# Recognition of a Rotaria DHFR domain-containing protein by a minibinder

The starting design was an 82-residue helical minibinder directed at a DHFR domain-containing protein from Rotaria. Nothing here was measured: every structure and every effect is a prediction.

Target sequence: MAGTPSGTSTRMIVWLDAAVFNSDNKIVQGKISAKNSEFWPFTDDDECARFIRRSSNNSIVLIVSGGLGVKFVPRIEDFEHVVEIYVYCGDVVSHEKWAKNYTKIKLVTNELNTLLAKF

Starting binder sequence: NILKILEKASKKIGLTPETADEFIKKVKKKFEHLNPKQRITYVFFVLEEEIDKFYDEKKLTDEEKKEYYKKLQESKKKLEKQ

Here is the predicted structure of the unmutated complex.
């Protein structure tokens, strides 16, 4: 017997990028934050992983840079509450090669509008 | 106000003045990118991490860890009501 799922659940949007606060990324973050009350930027991968672990009562949507993602995604992919991963990077071709191994990675993109459409 | 709670709790946990200053500086930088509700969440996240670290390092007893967590939750609820 399938139960009715909760009517709404608040996603927690977590963005990990060593340059997360540069001017270009701040513009992107502003657009995401306007649509989501639970947006969390990180520059430090260890802190980000510990925050995600403690946030097990939230559905985590991760946005990660390509450079950090290749090492970071394996560390957190097994968490049940990490539900979607998006890689926002300049070199899509290079990062798609590793990203294809992870079913939770829904998109590898260098295009802001493509990323924003998911939120 | 929330930063004073962070500073006070850091001293009680036993951070050195130098380590506590670096810790508070890091938190202040993070605050620039967080709204007021998130700042409360973040401060208590970092304090809980420090309590767990000291407990794992055997610098806190089971009873001390429980008491620190109890006090943190009381302070968090008080701040969230403001």
């Amino acid at each position: 017997m399938a139960g009715t799922p909760s009517g709404t659940s608040t996603r927690m949007i977590v963005w990990l990028d060593a340059a997360v606060f540069n001017s270009d990324n701040k513009i992107v973050q502003g657009k995401i934050s306007a649509k989501n009350s639970e947006f969390w930027p990180f520059t430090d991968d260890d802190e980000c992983a510990r925050f995600i672990r403690r946030s097990s009562n939230n559905s985590i949507v991760l946005i990660v840079s390509g450079g950090l993602g290749v090492k970071f995604v394996p560390r957190i992919e097994d968490f049940e509450h990490v539900v979607e991963i998006y890689v926002y990077c300049g070199d899509v071709v290079s990062h798609e090669k590793w990203a294809k191994n992870y079913t939770k990675i829904k998109l590898v993109t260098n295009e802001l509008n493509t990323l924003l459409a998911k939120f | 106000n929330i930063l004073k709670i962070l500073e006070k709790a850091s001293k009680k946990i036993g951070l050195t003045p130098e380590t506590a200053d670096e810790f508070i500086k890091k938190v202040k930088k993070k605050f620039e990118h967080l709204n007021p509700k998130q700042r409360i969440t973040y401060v208590f996240f970092v304090l809980e991490e420090e309590i767990d670290k000291f407990y794992d390092e055997k610098k806190l007893t089971d009873e001390e860890k429980k008491e620190y967590y109890k006090k943190l939750q009381e302070s968090k609820k008080k701040l969230e009501k403001q």

The binder lay against the target through its second and third helices and the loop between them. Binder Leu34, Gln38, Thr41 and Tyr42 gathered around target Trp40, while binder His33 rested on target Phe21. Binder Lys26 and Tyr42 made polar contacts with target Glu47. Further along helix 3, binder Phe45 lay against a target helix bearing Phe51, Arg50 and Arg54, where binder Glu48, Glu49 and Asp52 formed salt bridges.

Each mutant was built from, and compared with, the best design up to that point, called the working design. All substitutions are in the binder.

## 1. A20I, H33W and E48M

This mutant was predicted to be beneficial. Where His33 had reached only target Phe21, the larger Trp33 also met target Asn25, Lys26, Phe39 and Pro41, and its backbone hydrogen-bonded to target Gln29. Met48 exchanged a salt bridge with target Arg54 for packing and a backbone hydrogen bond, while position 20 stayed off the interface. Binder Lys29 and Glu32 also gained contacts, with target Phe21 and Lys26 respectively.

The broad indole ring was a plausible source of the gain, although its effect was not isolated. All three substitutions entered the working design.

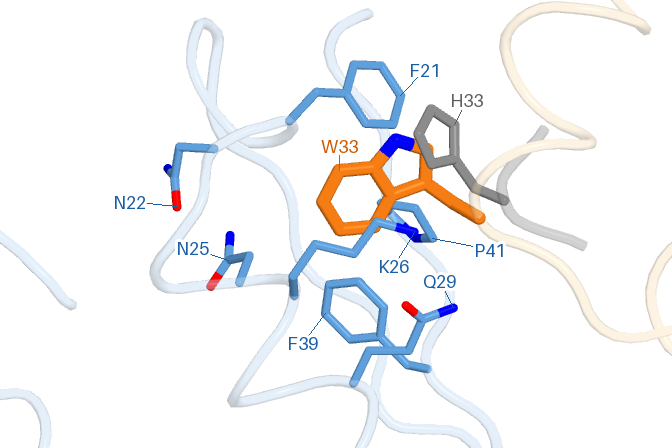
H33W beside target Phe21, Asn25, Lys26, Phe39 and Pro41, with the old side chain in gray, the new in orange and target residues in blue. Each close-up shows one of several predicted models, with close polar atoms joined by dashes; the discussion ignores those that don't recur across predictions.

## 2. K26I, Y42R and E49L

The combination was predicted to be strongly deleterious, and the complex could not be modelled reliably. It removed the binder lysine and tyrosine that had bonded to target Glu47, along with a glutamate paired with target Arg50 and Arg54. Losing the tyrosine ring beside target Trp40 may have added to the cost.

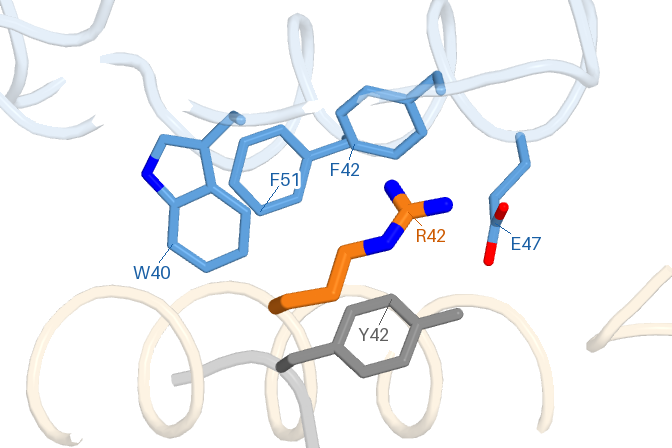
Y42R overlaid on the working design's pose, near target Trp40, Phe42, Glu47 and Phe51.

## 3. L34Y, T41I, F45L and Y69Q

These substitutions were predicted to be strongly deleterious. Leu45 kept target Phe51 and Arg54 but lacked the phenylalanine's reach to Glu47 and Arg50. Ile41 and Tyr34 still touched target Trp40, and Gln69 gave up a marginal contact with target Arg54. Tyr34 gained a hydrogen bond to the backbone of target Pro41, but binder Lys30 lost its own, suggesting that the bulkier loop residue had disturbed helix 2.

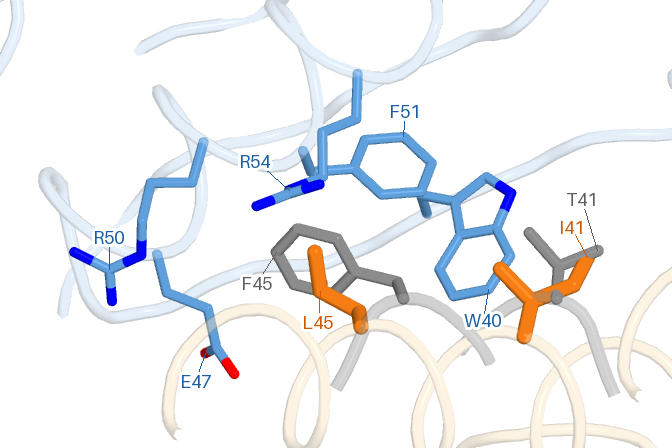
F45L and T41I with target Trp40, Glu47, Arg50, Phe51 and Arg54.

## 4. K29L, E32D and Q38K

A strongly deleterious effect was predicted. Gln38 had hydrogen-bonded to the backbone of target Phe39, whereas Lys38 bonded to that of Ser37. Asp32 lost the backbone hydrogen bond to target Lys26, although Leu29 preserved the contact with target Phe21. Binder Trp33 also lost its hydrogen bond to target Gln29, so the cost may have been spread across several polar contacts.

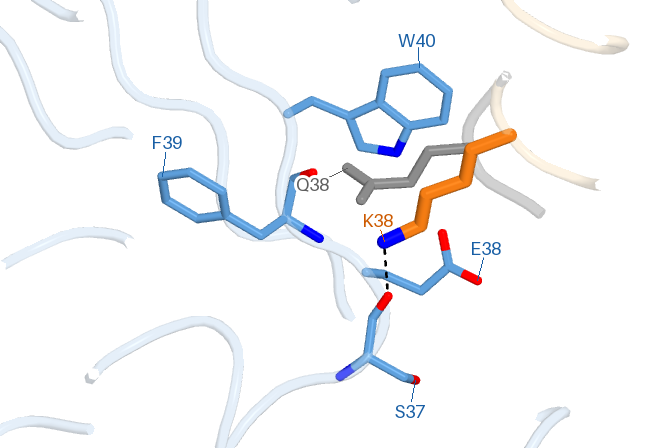
Q38K beside target Ser37, Glu38, Phe39 and Trp40.

## 5. K30V and Q38K

This pair was predicted to be strongly deleterious, leaving the binder without a dependable placement. Lys30 had bonded to both target Glu47 and the backbone of Pro41, which a short, nonpolar valine side chain cannot do. Lysine again replaced the amide at position 38, so both substitutions altered links to the target's backbone.

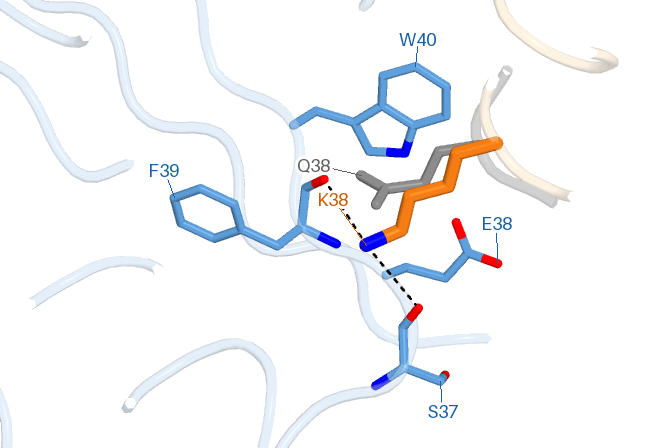
Q38K with target residues Ser37 to Trp40.

## 6. K26M and E49L

The two substitutions were predicted to be neutral and were not retained. Met26 gave up the salt bridge to target Glu47. Leu49 still lay against target Arg50 but could pair with neither it nor Arg54. These salt bridges therefore appeared dispensable, perhaps because exposed ion pairs barely repay the cost of shedding water. By inference, Y42R became the main suspect in mutant 2.

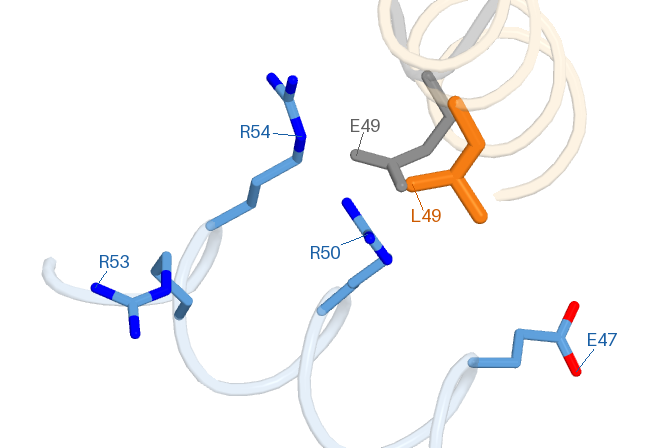
E49L near target Glu47, Arg50, Arg53 and Arg54.

## 7. K26H and W33K

This mutant was predicted to be deleterious. His26 replaced the salt bridge to target Glu47 with a hydrogen bond. Lys33 kept only Phe21 among the tryptophan's partners and brought a positive charge close to target Lys26, while binder Lys29 and Glu32 lost their contacts. Since position 26 had already tolerated a change, the missing indole was the likelier cause.

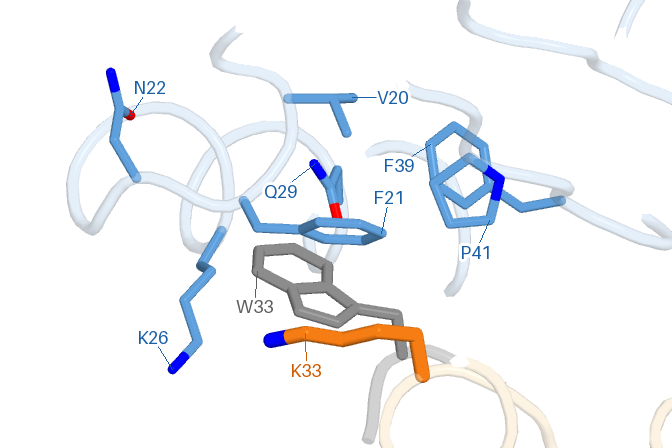
W33K beside target Phe21, Lys26, Gln29, Phe39 and Pro41.

## 8. E32W, Q38F and Y42V

The prediction was strongly deleterious, with no trustworthy bound arrangement. Phenylalanine could not reproduce the glutamine's side-chain hydrogen bonding at position 38, and valine offered neither the ring nor the hydroxyl that Tyr42 had presented to target Trp40 and Glu47. Trp32 also added bulk where the binder had approached target Lys26.

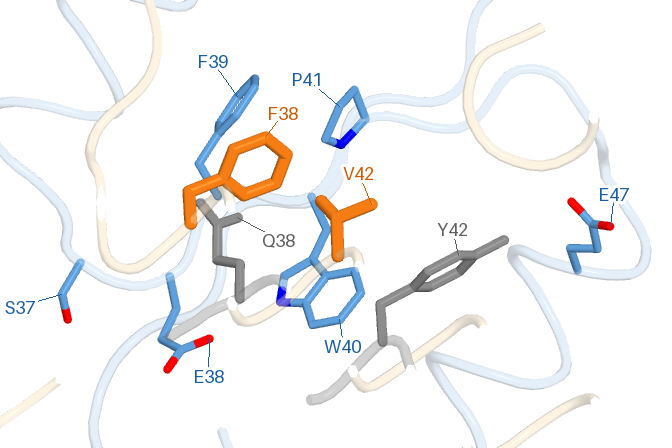
Q38F and Y42V with target Glu38, Phe39, Trp40 and Glu47.

## 9. K26R, Y42I, F45S and E49L

Together these were predicted to be strongly deleterious, and the binding mode became uncertain. Positions 26 and 49 had accepted changes before, which pointed to the two aromatic residues of helix 3. Isoleucine and serine would probably leave much of the surface from target Trp40 to Phe51 uncovered.

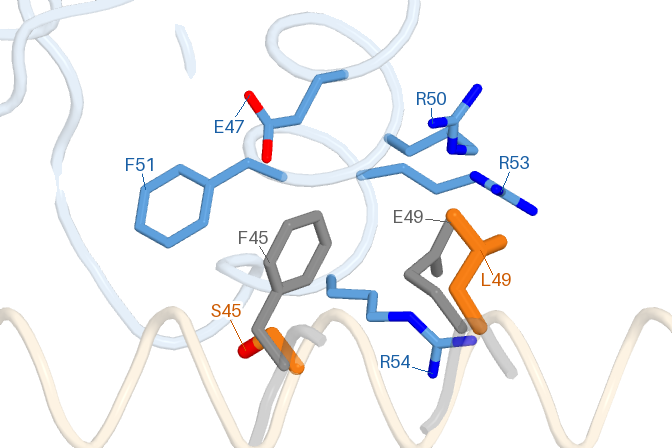
F45S and E49L overlaid on the working design's pose, near target Glu47, Arg50, Phe51 and Arg54.

## 10. T41I and Y42D

This pair was also predicted to be strongly deleterious and gave no reliable complex. Both original residues had touched target Trp40. Isoleucine had kept that contact in mutant 3, but aspartate removed an aromatic ring and would place a negative charge near target Glu47, a likely source of repulsion.

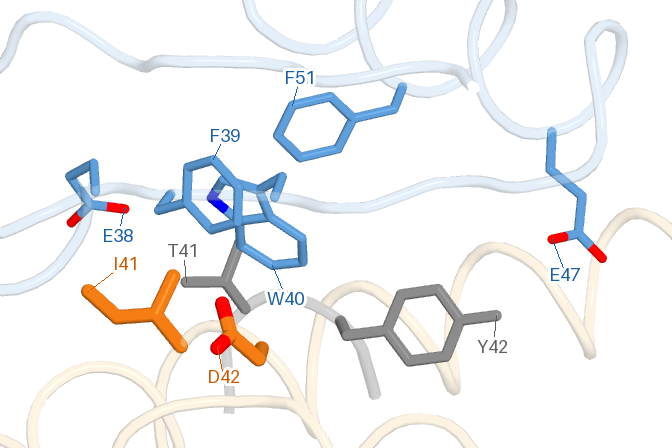
T41I and Y42D with target Phe39, Trp40, Glu47 and Phe51.

## 11. K29E and F45Y

The mutant was predicted to be strongly deleterious. Glu29 still touched target Phe21. Tyr45 gained a hydrogen bond to the backbone of target Glu47 but lost contact with Arg50. Binder Lys26 and Lys30 both lost their salt bridges to target Glu47, and binder Lys37 its bridge to target Glu38. Either the charge reversal or the added hydroxyl could have shifted the fit.

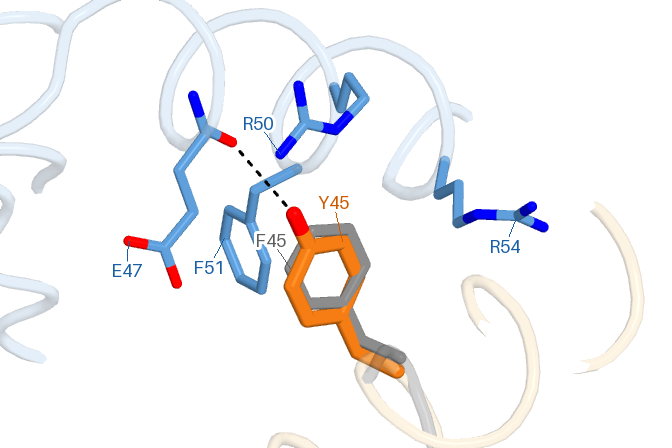
F45Y among target Glu47, Arg50, Phe51 and Arg54.

## 12. K8E and F54L

These substitutions were predicted to be beneficial. Neither position, in helices 1 and 3 respectively, made a persistent contact with the target before or after, so the contacts did not explain the gain. An effect on the binder's own fold or charge was possible. Both joined the working design.

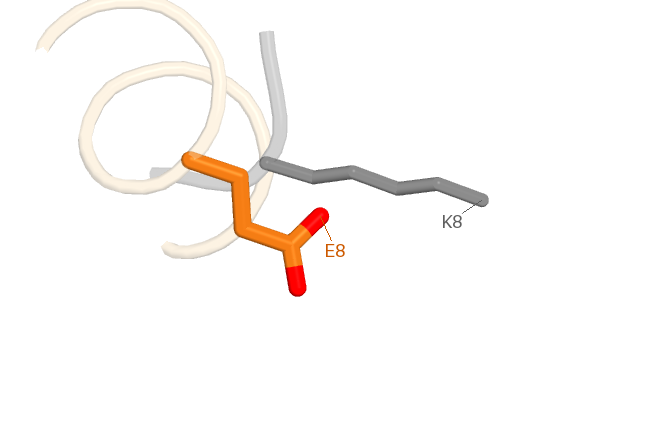
K8E, with no target residue near enough to be shown.

## 13. R39Q, V46L, E49S and K65H

The set was predicted to be beneficial. Leu46 came into faint contact with target Glu47. Glu49, which by now lay against target Arg50 without a salt bridge, gave way to a serine that just grazed Arg54. Positions 39 and 65 stayed clear of the target, and binder Lys26 now sat near the like charge of target Arg50. These small shifts offered no clear explanation. All four substitutions were carried forward.

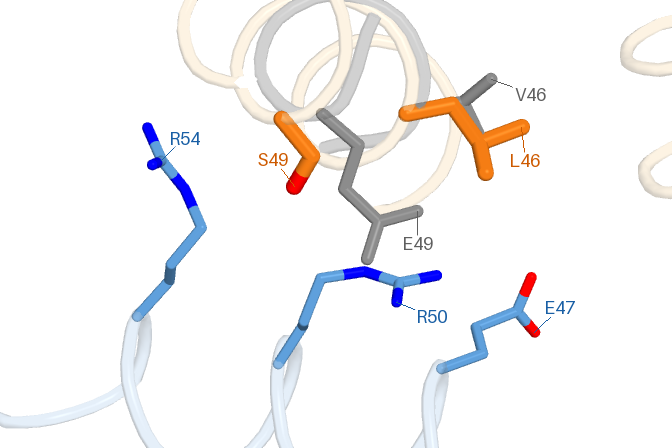
E49S and V46L near target Glu47, Arg50 and Arg54.

## 14. K26R and M48R

The effect was predicted to be strongly deleterious. Arg26 lost the salt bridge to target Glu47, and Arg48, like the methionine in this background, only brushed target Arg54. Mutant 6 had lost the same bridge harmlessly, so a likelier explanation was the extra positive charge facing the target's arginines.

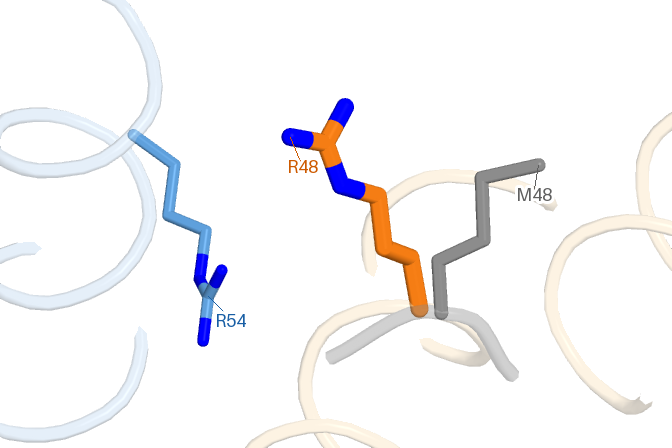
M48R beside target Arg54, with the previous binder overlaid on the mutant's pose.

## 15. K29M, T41S and F45Y

This combination was predicted to be strongly deleterious. Met29 and Ser41 kept their contacts with target Phe21 and Trp40, respectively. Tyr45 no longer touched target Glu47, and binder Lys26 lost its salt bridge to that residue. Recalling mutant 11, the result suggested that a hydroxyl fitted poorly at position 45, though F45Y was never tested alone.

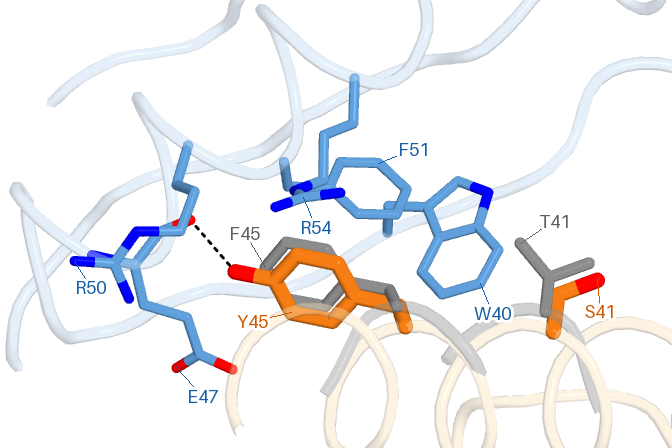
F45Y and T41S with target Trp40, Glu47, Arg50, Phe51 and Arg54.

## 16. W33T, Y42F and F45Y

A strongly deleterious outcome was predicted, and the binder could not be placed with confidence. Threonine was too small to span target Phe21, Phe39 and Pro41 as the tryptophan had. The other substitutions removed the hydroxyl that had bonded to target Glu47 and added one beside target Phe51. Any of the three could have contributed.

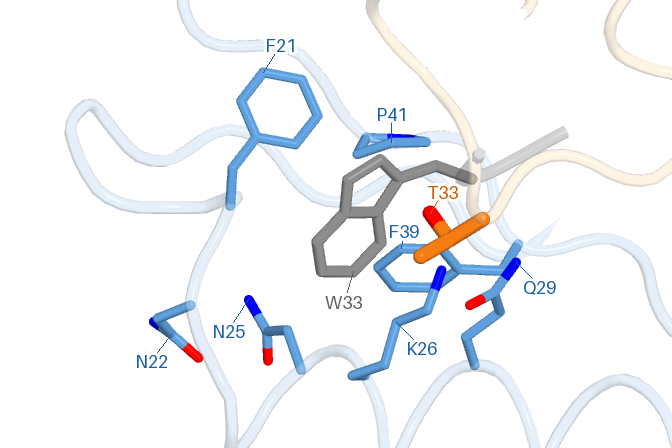
W33T overlaid on the working design's pose, near target Phe21, Asn25, Lys26, Phe39 and Pro41.

## 17. K26I, Y42F and D52M

These substitutions were predicted to be strongly deleterious, again without a credible bound structure. Phe42 preserved the ring, but together with Ile26 it removed hydrogen-bond donors from around target Glu47. Met52 could not maintain the aspartate's salt bridge to target Arg54. The result suggested that hydrophobic surface alone could not replace these polar contacts.

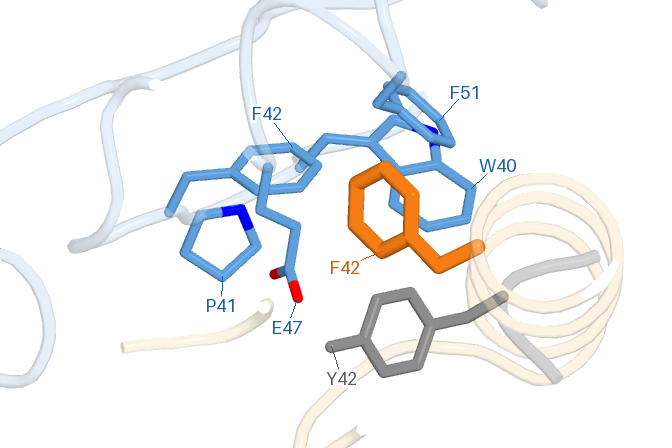
Y42F overlaid on the working design's pose, near target Trp40, Pro41, Glu47 and Phe51.

## 18. K26H, Y42R and S49D

The mutant was predicted to be strongly deleterious, despite several new interactions. Arg42 touched target Trp40, Phe42 and Phe51, paired with Glu47 and hydrogen-bonded to the backbone of Pro41. His26 hydrogen-bonded to target Glu47, and Asp49 formed salt bridges with target Arg50 and Arg54. However, binder Lys30 lost its bond to target Pro41, and binder Lys29 and Glu32 lost their contacts. The arginine may have made its contacts at the expense of helix 2.

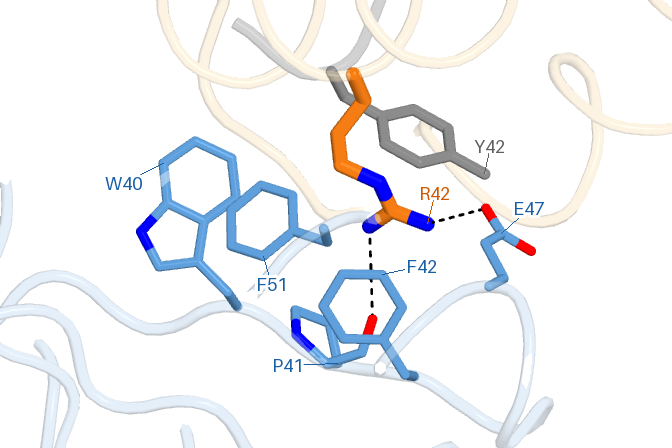
Y42R among target Trp40, Pro41, Phe42, Glu47 and Phe51.

## What the target asks of a binder

The best design was mutant 13, which carried K8E, A20I, H33W, R39Q, V46L, E48M, E49S, F54L and K65H. It was predicted to be a large improvement on the start, and its interface was modelled with confidence.

Final binder sequence: NILKILEEASKKIGLTPETIDEFIKKVKKKFEWLNPKQQITYVFFLLMSEIDKLYDEKKLTDEEHKEYYKKLQESKKKLEKQ

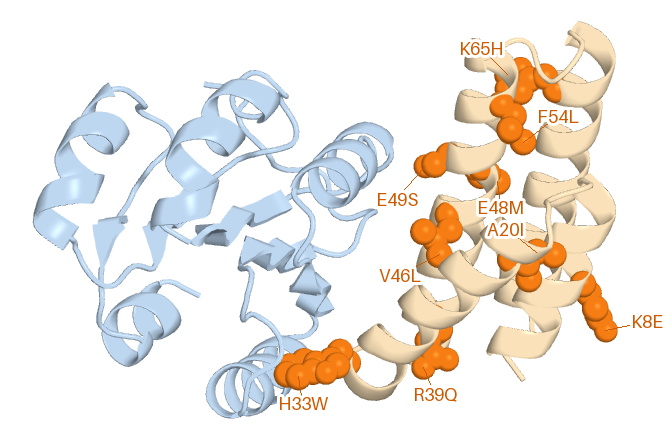
The final complex, with the target in pale blue, the binder in pale orange and side chains that differ from the start as orange spheres.

The predictions favored three aromatic residues on the binder: a broad tryptophan at 33 over target Phe21, Phe39 and Pro41, a tyrosine at 42 joining target Trp40 to Glu47, and a phenylalanine at 45 against target Phe51 and the neighboring arginines. Every mutant that replaced one of them fared worse, even with conservative exchanges, although other substitutions were always present.

Around these, the predictions favored keeping binder Lys30 and Gln38 for hydrogen bonds to the target's backbone, Leu34 and Thr41 beside target Trp40, and Asp52 opposite target Arg54. Salt bridges from binder positions 26, 48 and 49 appeared optional. The changes to avoid were shrinking the aromatic residues, putting a charged side chain at 42, facing target Lys26 or Arg54 with positive charge, and adding contacts that unseated helix 2.